# Refining an antibody against a bacterial ester cyclase

A glutamine on a strand of the target, an ester cyclase from Pseudomonadota, lay within reach of both chains of the starting antibody Fv. The light chain hydrogen-bonded to its backbone while the heavy chain rested against it. All structures and binding effects described here were computed, not measured.

Target sequence: MSTAELATRLQTERQAVETLYRAFSENNPDLVDSVLAADWDDIPLAPGQGQGPEGIKPIIRSLADAFPDVRIVIHDMVQAPGQVAVRAEITGTHLGELFGIAATGKQVSFRLHEFHALENGRVVTTWHMEDWFGLFLQLGQFPQA

Starting antibody: VH: QVQLVQSGAEVKKPGSSVKVSCKASGYNFARSLTHWVRQAPGQGLEWMGWILPVKDKTQYNEKFKGRVTITADKSTSTAYMELSSLRSEDTAVYYCARLDLYGGYWGQGTTVTVSS VL: DIQMTQSPSSLSASVGDRVTITCKASQNILTKLAWYQQKPGKAPKSLISSASTLQSGVPSRFSGSGSGTDFTLTISSLQPEDFATYFCQQQDDAPATFGQGTKVEIK

A model of the two together, with the target as the first chain:
């Protein structure tokens, strides 16, 4: 792979991941269709989340219902061919129900760390961790069992 | 480039109302909170309320409850603040602002003078 | 409401001095604190967000630190353009609340 081919690939892969995060930040779930593989695997699935690109669309909408001003802020992106690691942060104002917790009005920020595997310019697997514990501390309560 | 441009200065009589506009550009206005903050001469900053245009949702400072109305027009990316039943102590500079955890952006301010 | 207490309310300093302004929150706000600079007749200008994140175009002589309830703005070497009033603002909850301000004056 030439240096120019590598640079083009890394730029395409970065843009795919940025577009995925824009789908959340803009509450525009259909953006995922251009950047996720049809068999995309989100690890782990949220409770009630379906497989693939169609499965994440209700999650995007639900997050925007809880935080209508949600943004995913990218702090760092580390790349190798076919791999993107992201150190990010989810910010927003808690204005809707989330995990059974009624709107608190709190302005929140919690960490999002993700690894993405990509093939042919599309994300095929995402491994993700959110600092939910940090979020619930900011809200002043935890979800009930 | 985030920009907030406000309407011009106003002179008002006690008991009247004032409506200040704030035109936003360079960001997603509909999905961002627009805050209104005022500053009386020689005083600090006082939060009046915010609007989230996509939900048409507002929150007001209790101090101004019943006198302040904040609205938005998504098609023009413009927020409005109307303060009614004006008093001399409402003489202040009124600001619109976008106040995110990662940055604050302020309009240039609108001077409202309430005098007999 | 989250009360923000700034100190001092004013100070006099010379060009080149190190200036420290403190802000205390009435409850834990983690790192959710902003600092603004305001010159007479002008809108507030963002200096610091999230306690320590320097805003674009702000000189590196400005720094912010702290978490929980106690926060500090530091100007390492005061310049003539730094004579202004400085405000803290908690970014945690509504209503947005501001410190009373610290006026930095030329000695």
């Amino acid at each position: 792979m030439s240096t120019a081919e590598l640079a083009t690939r890394l730029q395409t892969e970065r843009q795919a991941v940025e577009t995925l995060y824009r789908a959340f930040s803009e509450n525009n779930p259909d953006l995922v269709d251009s950047v996720l593989a049809a068999d995309w695997d989100d690890i782990p699935l949220a409770p009630g989340q379906g497989q693939g690109p169609e499965g994440i669309k209700p999650i995007i909408r639900s997050l925007a219902d809880a935080f209508p001003d949600v943004r995913i802020v990218i702090h760092d992106m580390v790349q190798a061919p076919g791999q993107v690691a992201v150190r990010a942060e989810i910010t927003g104002t808690h204005l809707g129900e989330l995990f059974g917790i009624a709107a608190t009005g709190k302005q929140v920020s919690f960490r999002l760390h993700e690894f993405h595997a990509l093939e042919n310019g599309r994300v095929v697997t995402t491994w993700h961790m959110e600092d939910w514990f940090g979020l619930f501390l900011q809200l002043g309560q935890f979800p009930q069992a | 480039q985030v920009q907030l441009v406000q309407s011009g200065a106003e002179v008002k009589k006690p008991g009247s109302s004032v409506k200040v506009s704030c035109k936003a550009s360079g960001y997603n206005f509909a999905r961002s909170l627009t805050h209104w903050v005022r500053q009386a001469p020689g005083q600090g900053l006082e939060w009046m309320g915010w609007i989230l245009p996509v939900k048409d949702k507002t929150q007001y400072n209790e101090k101004f409850k019943g006198r302040v109305t904040i609205t938005a027009d998504k098609s023009t990316s413009t927020a409005y603040m109307e303060l009614s039943s004006l008093r001399s102590e409402d003489t202040a500079v009124y600001y619109c602002a976008r106040l995110d955890l990662y940055g604050g952006y302020w309009g240039q301010g609108t001077t409202v003078t309430v005098s007999s | 409401d989250i009360q923000m207490t700034q100190s001092p309310s004013s100070l006099s300093a010379s060009v080149g001095d190190r200036v420290t302004i403190t802000c205390k929150a009435s409850q834990n706000i983690l790192t959710k604190l902003a600092w603004y600079q305001q010159k007479p007749g002008k809108a507030p200008k963002s200096l610091i967000s999230s306690a320590s994140t320097l805003q674009s175009g702000v000189p590196s002589r400005f720094s912010g630190s702290g978490s929980g309830t106690d926060f500090t703005l530091t100007i390492s070497s005061l310049q003539p353009e730094d004579f202004a009033t400085y405000f803290c603002q908690q970014q945690d909850d509504a209503p947005a609340t501001f410190g009373q301000g610290t006026k930095v004056e030329i000695k």

Residues are numbered sequentially along each chain, not by an antibody scheme, which makes that glutamine target Gln107.

## The heavy-chain loops and their neighbours

In step 1, heavy-chain Leu33Ser made predicted affinity fall sharply. This CDR-H1 leucine had only grazed target Asp69 and Thr93, yet with serine the antibody could not be placed reliably. Its hydrophobic bulk may have supported the surrounding loops. The starting antibody remained the best design so far.

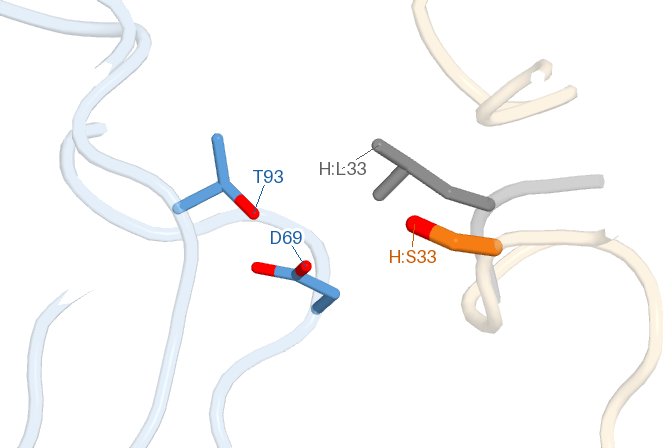
Heavy-chain Leu33Ser, with the old side chain in gray, the new one in orange, and target Asp69 and Thr93 in blue. Only one of the repeated predictions is pictured each time, with dashes for its possible hydrogen bonds; the text counts only contacts that most of the models share.

Step 2, heavy-chain Val54Tyr/Asp100Phe, left predicted affinity about the same. In CDR-H2, tyrosine leaned on target Pro68, which valine had hardly reached. In CDR-H3, phenylalanine replaced a salt bridge to target Arg71 with packing against it. Gains and losses may have cancelled, and neither mutation was kept.

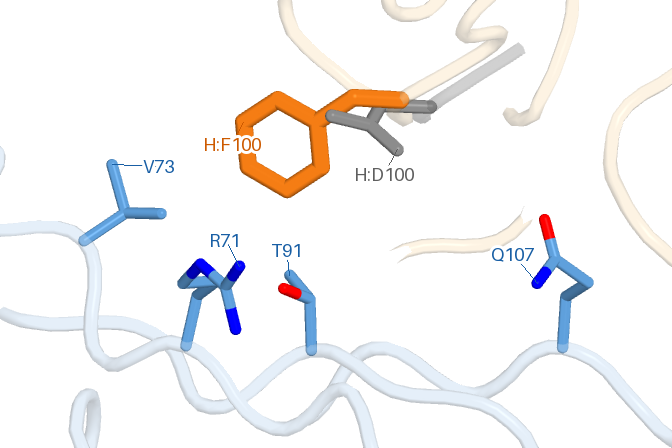
Heavy-chain Asp100Phe beside target Arg71, Val73, Thr91 and Gln107.

Step 3 combined heavy-chain Leu101Tyr/light-chain Asp92Glu and gave a comparable predicted binder, which was set aside. Tyrosine lay against target Thr91 and Ser109 instead of Gln107. The CDR-L3 glutamate preserved the salt bridge to target Lys106 but lost the backbone hydrogen bond with Gln107, so keeping the charge did not keep every contact.

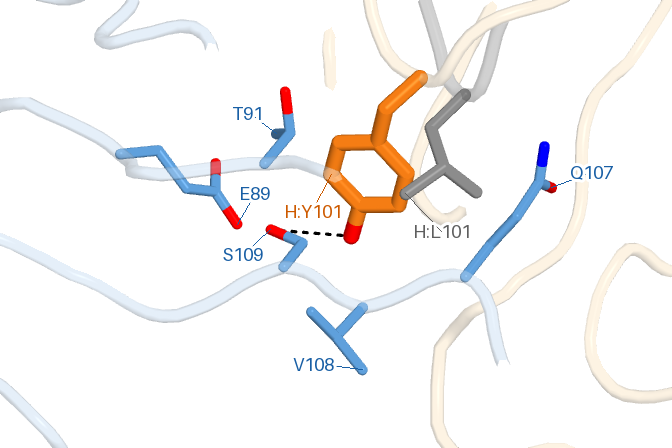
Heavy-chain Leu101Tyr near target Thr91, Gln107 and Ser109.

With heavy-chain Leu33Asp in step 4, the antibody was predicted to bind far more weakly, and the mutation was dropped. Leucine's light contact with target Asp69 and Thr93 again gave way to an uncertain complex. Charge repulsion could not explain the serine result, so lost hydrophobic support seemed the likelier common cause.

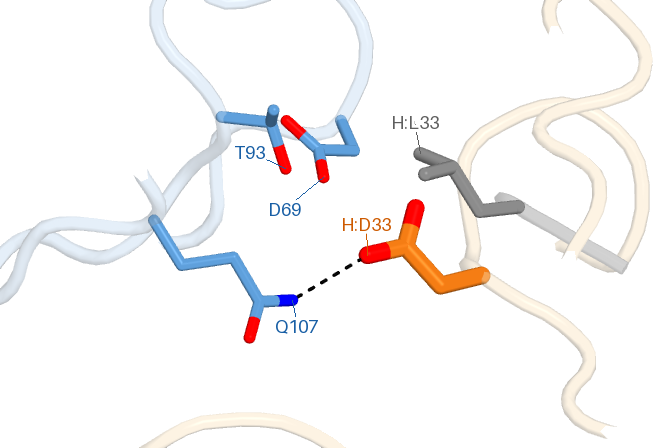
Heavy-chain Leu33Asp with target Asp69, Thr93 and Gln107.

## CDR-H2 and the target loop at Pro68

Step 5 introduced heavy-chain Lys55Ile, and predicted affinity rose. Both side chains sat against target Pro68, but isoleucine probably suited the nonpolar ring better, covering it without drawing a charge away from water. Heavy-chain Leu52 also gained contact with target Asp69, while heavy-chain Tyr102 lost contact with target Val73. This became the best design so far.

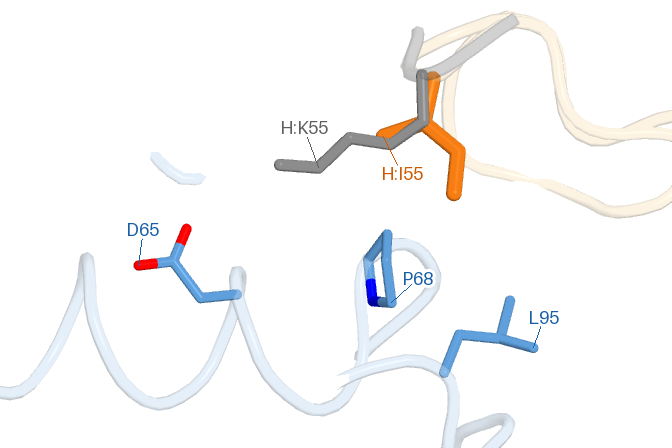
Heavy-chain Lys55Ile near target Asp65, Pro68 and Leu95.

Heavy-chain Leu52Asn/Arg98Trp, in step 6, produced a much poorer predicted binder and was discarded. Leucine had covered target Pro68 and Asp69, and arginine had sat near the like-charged target Arg71. Although that possible repulsion was removed, no dependable binding arrangement emerged. Either the polar asparagine or the bulky tryptophan could have been responsible.

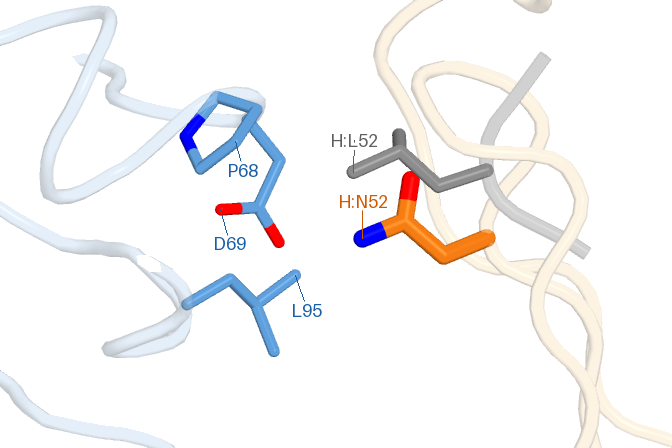
Heavy-chain Leu52Asn beside target Pro68, Asp69 and Leu95.

## Around target Leu95, Lys106 and Gln107

Step 7 paired heavy-chain Trp50Leu/light-chain Asp92Gln, and predicted affinity fell. The smaller leucine did not maintain tryptophan's contact with target Leu95. Neutral glutamine made a backbone hydrogen bond with target Gln107 but gave up the salt bridge to Lys106. Either loss could have mattered, and both original residues stayed.

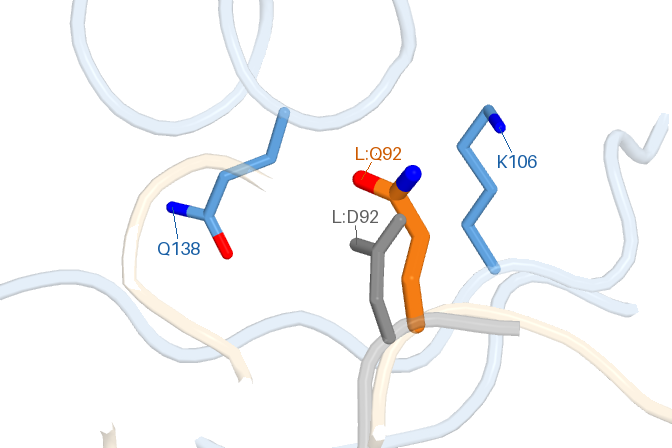
Light-chain Asp92Gln with target Lys106 and Gln138.

After light-chain Asp93Glu in step 8, the antibody was predicted to bind more tightly. Like aspartate, glutamate lay against target Lys106 and formed a salt bridge with it. Its extra length may have let CDR-L3 settle, since light-chain Gln91 gained a backbone hydrogen bond to target Gln107 and light-chain Asp92 nestled against Lys106. Farther away, heavy-chain Tyr102 shifted its packing from target His75 and Glu89 to Val73. The mutation joined heavy-chain Lys55Ile in the best design so far.

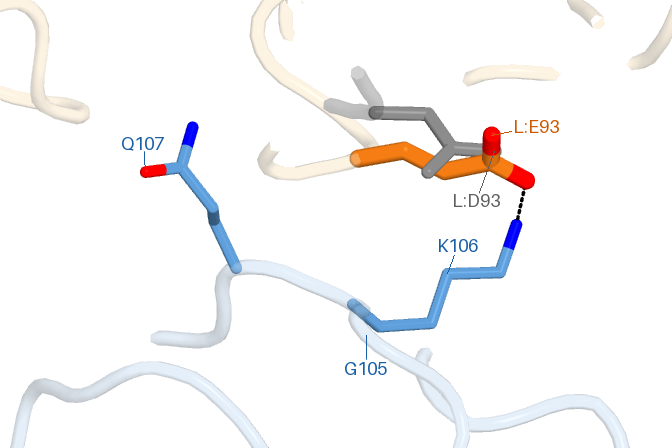
Light-chain Asp93Glu alongside target Gly105, Lys106 and Gln107.

Step 9, light-chain Lys32His, yielded a poorer predicted binder and was not retained. The CDR-L1 lysine had hydrogen-bonded to target Gln138 and the backbone of Gln107, whereas histidine merely brushed them, probably for lack of reach. The CDR-L3 contacts gained in the previous step disappeared too.

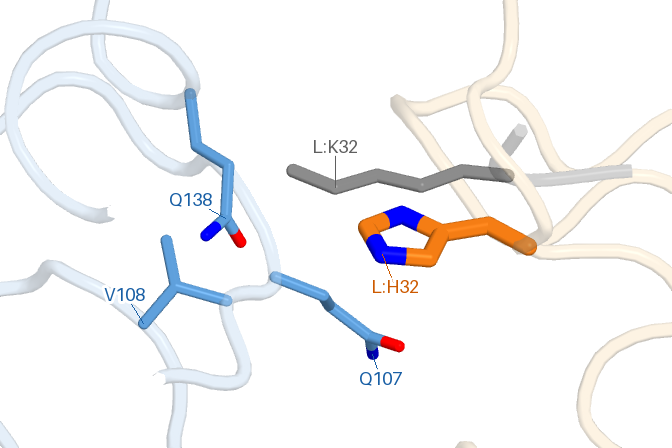
Light-chain Lys32His near target Gln107, Val108 and Gln138.

## The CDR3 loops across the target strands

Heavy-chain Tyr102His, in step 10, made little difference to predicted affinity and was not adopted. Histidine kept the hydrogen bond to target Glu89 while giving up tyrosine's packing against Val73 and Thr91, suggesting that this packing was dispensable.

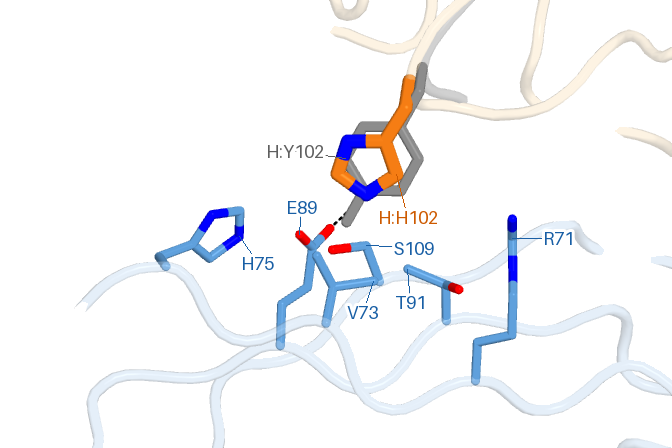
Heavy-chain Tyr102His among target Val73, His75, Glu89 and Thr91.

The step 11 variant, heavy-chain Arg31Ile/Leu101Phe, was predicted to bind more weakly and was dropped. Arginine had touched target Glu26 and hydrogen-bonded to the backbones of Ser25 and Pro68, bonds that an isoleucine side chain cannot make. Phenylalanine added target Thr91 to leucine's contacts, while light-chain Gln91 lost its bond to target Gln107. Lost hydrogen bonds were a plausible cause, but neither mutation was tested alone.

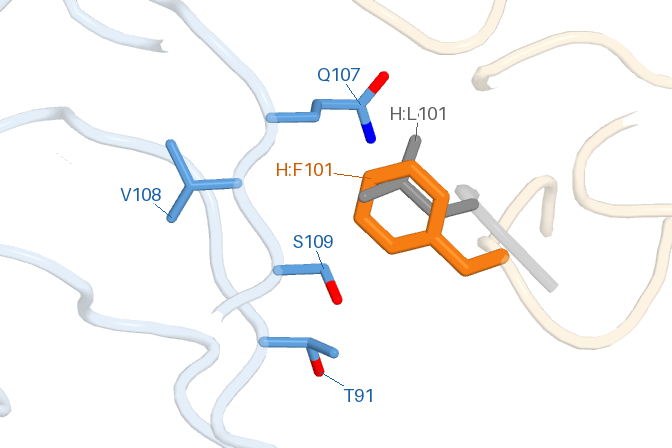
Heavy-chain Leu101Phe beside target Thr91, Gln107, Val108 and Ser109.

In step 12, heavy-chain Leu101Met held predicted affinity roughly level. Leucine had spanned target Gln107, Val108 and Ser109, whereas methionine engaged only Ser109. The contacts did not explain why this cost so little. Leucine stayed.

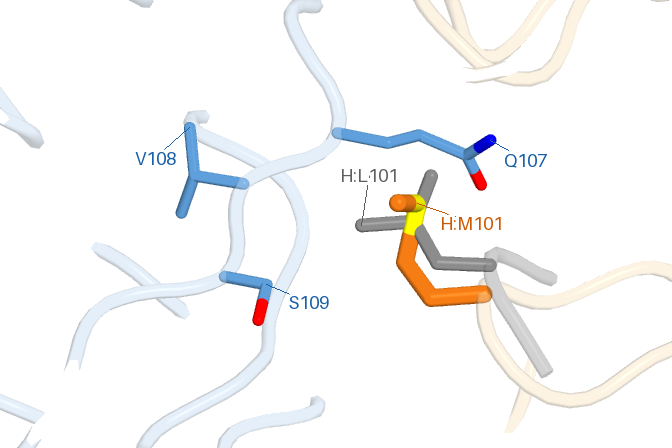
Heavy-chain Leu101Met along target Gln107, Val108 and Ser109.

Light-chain Gln91Glu gave a similar predicted binder in step 13 and was not carried forward. The backbone hydrogen bond to target Gln107 persisted, as might be expected when a side chain is exchanged for one of nearly the same shape.

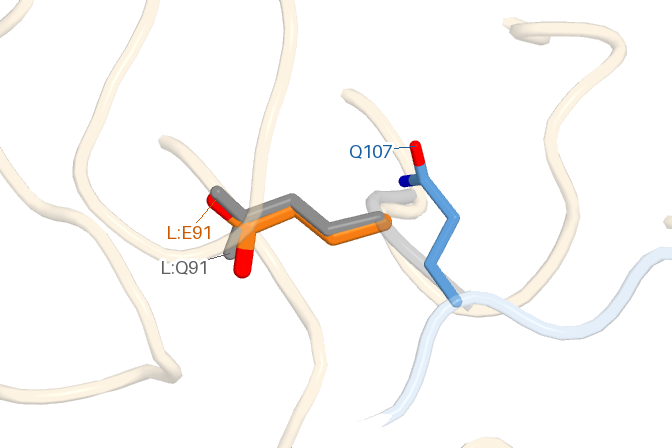
Light-chain Gln91Glu next to target Gln107.

Step 14 combined heavy-chain Tyr102His/light-chain Pro95Arg and produced a better predicted binder, which became the best design so far. Histidine again kept only the hydrogen bond to target Glu89. Neither proline nor arginine contacted the target consistently. Meanwhile, light-chain Glu93 lost its hold on target Lys106, and heavy-chain Arg31 its bond to target Ser25.

Because the histidine alone had been neutral in the same background, the gain pointed to light-chain Pro95Arg, by itself or in combination. Replacing a rigid proline might have relaxed CDR-L3, but the contacts did not account for the result.

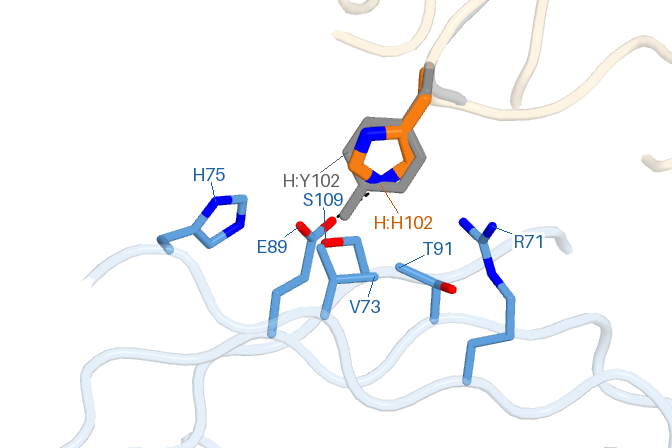
Heavy-chain Tyr102His with target Arg71, Val73, Glu89 and Thr91.

With heavy-chain Asp100Trp in step 15, predicted affinity was essentially unchanged. Aspartate by then only skimmed target Gln107, while tryptophan lay across target Arg71 and Val73. As with phenylalanine earlier, aromatic contact here brought no evident benefit, and aspartate remained.

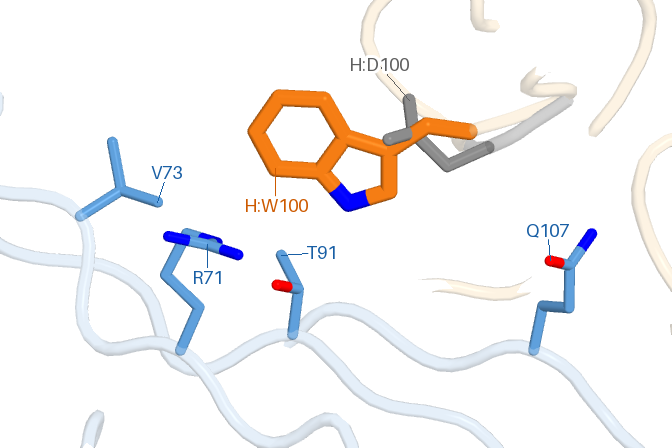
Heavy-chain Asp100Trp near target Arg71, Val73, Thr91 and Gln107.

The step 16 variant, heavy-chain His102Lys, was predicted to bind about as tightly as the best design so far. The hydrogen bond to target Glu89 became a salt bridge, whose attraction may have been offset by the cost of stripping water from the charges. Histidine was kept.

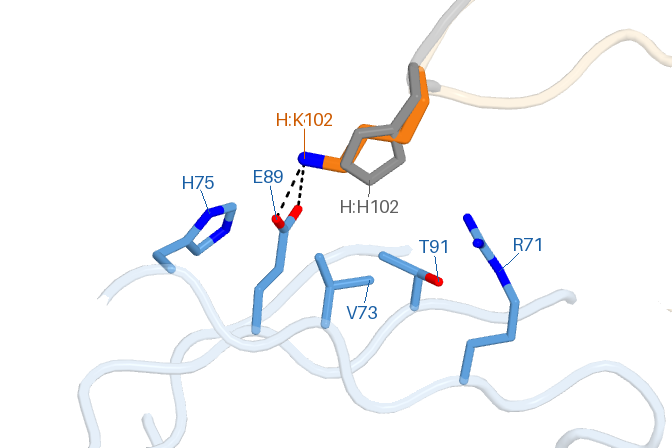
Heavy-chain His102Lys among target Arg71, His75, Glu89 and Thr91.

## CDR-L1 and the target helix at Gln138

Step 17, light-chain Leu30Phe, scarcely moved predicted affinity and was left out. Phenylalanine retained leucine's contact with target Gln138 and extended to Leu137, but the wider coverage apparently added little.

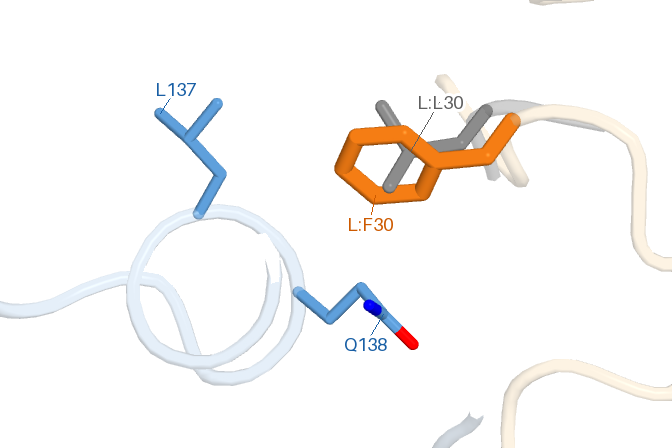
Light-chain Leu30Phe beside target Leu137 and Gln138.

## The whole interface

The best design overall came from step 14 and carried heavy-chain Lys55Ile/Tyr102His with light-chain Asp93Glu/Pro95Arg. It was predicted to bind far more tightly than the starting antibody, and its interface was modelled with confidence.

Final antibody: VH: QVQLVQSGAEVKKPGSSVKVSCKASGYNFARSLTHWVRQAPGQGLEWMGWILPVIDKTQYNEKFKGRVTITADKSTSTAYMELSSLRSEDTAVYYCARLDLHGGYWGQGTTVTVSS VL: DIQMTQSPSSLSASVGDRVTITCKASQNILTKLAWYQQKPGKAPKSLISSASTLQSGVPSRFSGSGSGTDFTLTISSLQPEDFATYFCQQQDEARATFGQGTKVEIK

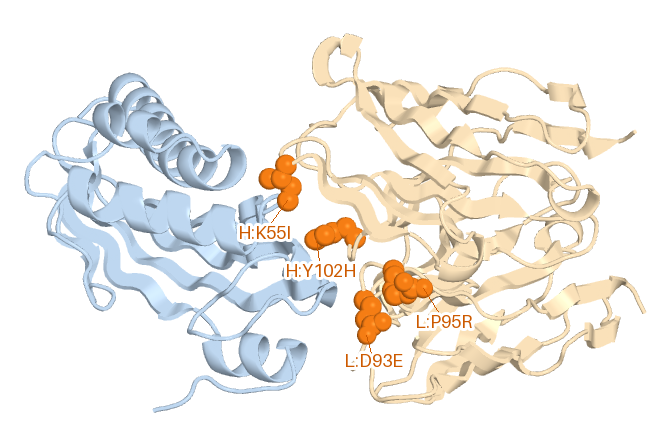
The final complex, with the target in pale blue, the antibody in pale orange, and side chains that differ from the start as orange spheres.

On the heavy-chain side, the predictions favored nonpolar cover for the target's loops, with Ile55 and Leu52 against target Pro68 and Trp50 against target Leu95. Heavy-chain Arg31 supplied hydrogen bonding to the target backbone. Of these positions, only 55 was tested alone. Heavy-chain position 101 accepted leucine or methionine along the target strand, and position 102 accepted tyrosine, histidine or lysine, each a polar partner for target Glu89.

On the light-chain side, they favored the long donor Lys32 reaching target Gln107 and Gln138, an acid at position 92 facing target Lys106, and backbone hydrogen bonds from CDR-L3 to target Gly105 and Gln107. Light-chain Glu93 and, alongside heavy-chain His102, light-chain Arg95 were also preferred, though neither held a steady target contact in the final model.

The predictions argued against small polar replacements for heavy-chain Leu33, despite its slight contact, and against shortening the reach of light-chain Lys32. They gave no reason to add aromatic bulk merely to touch more of the target.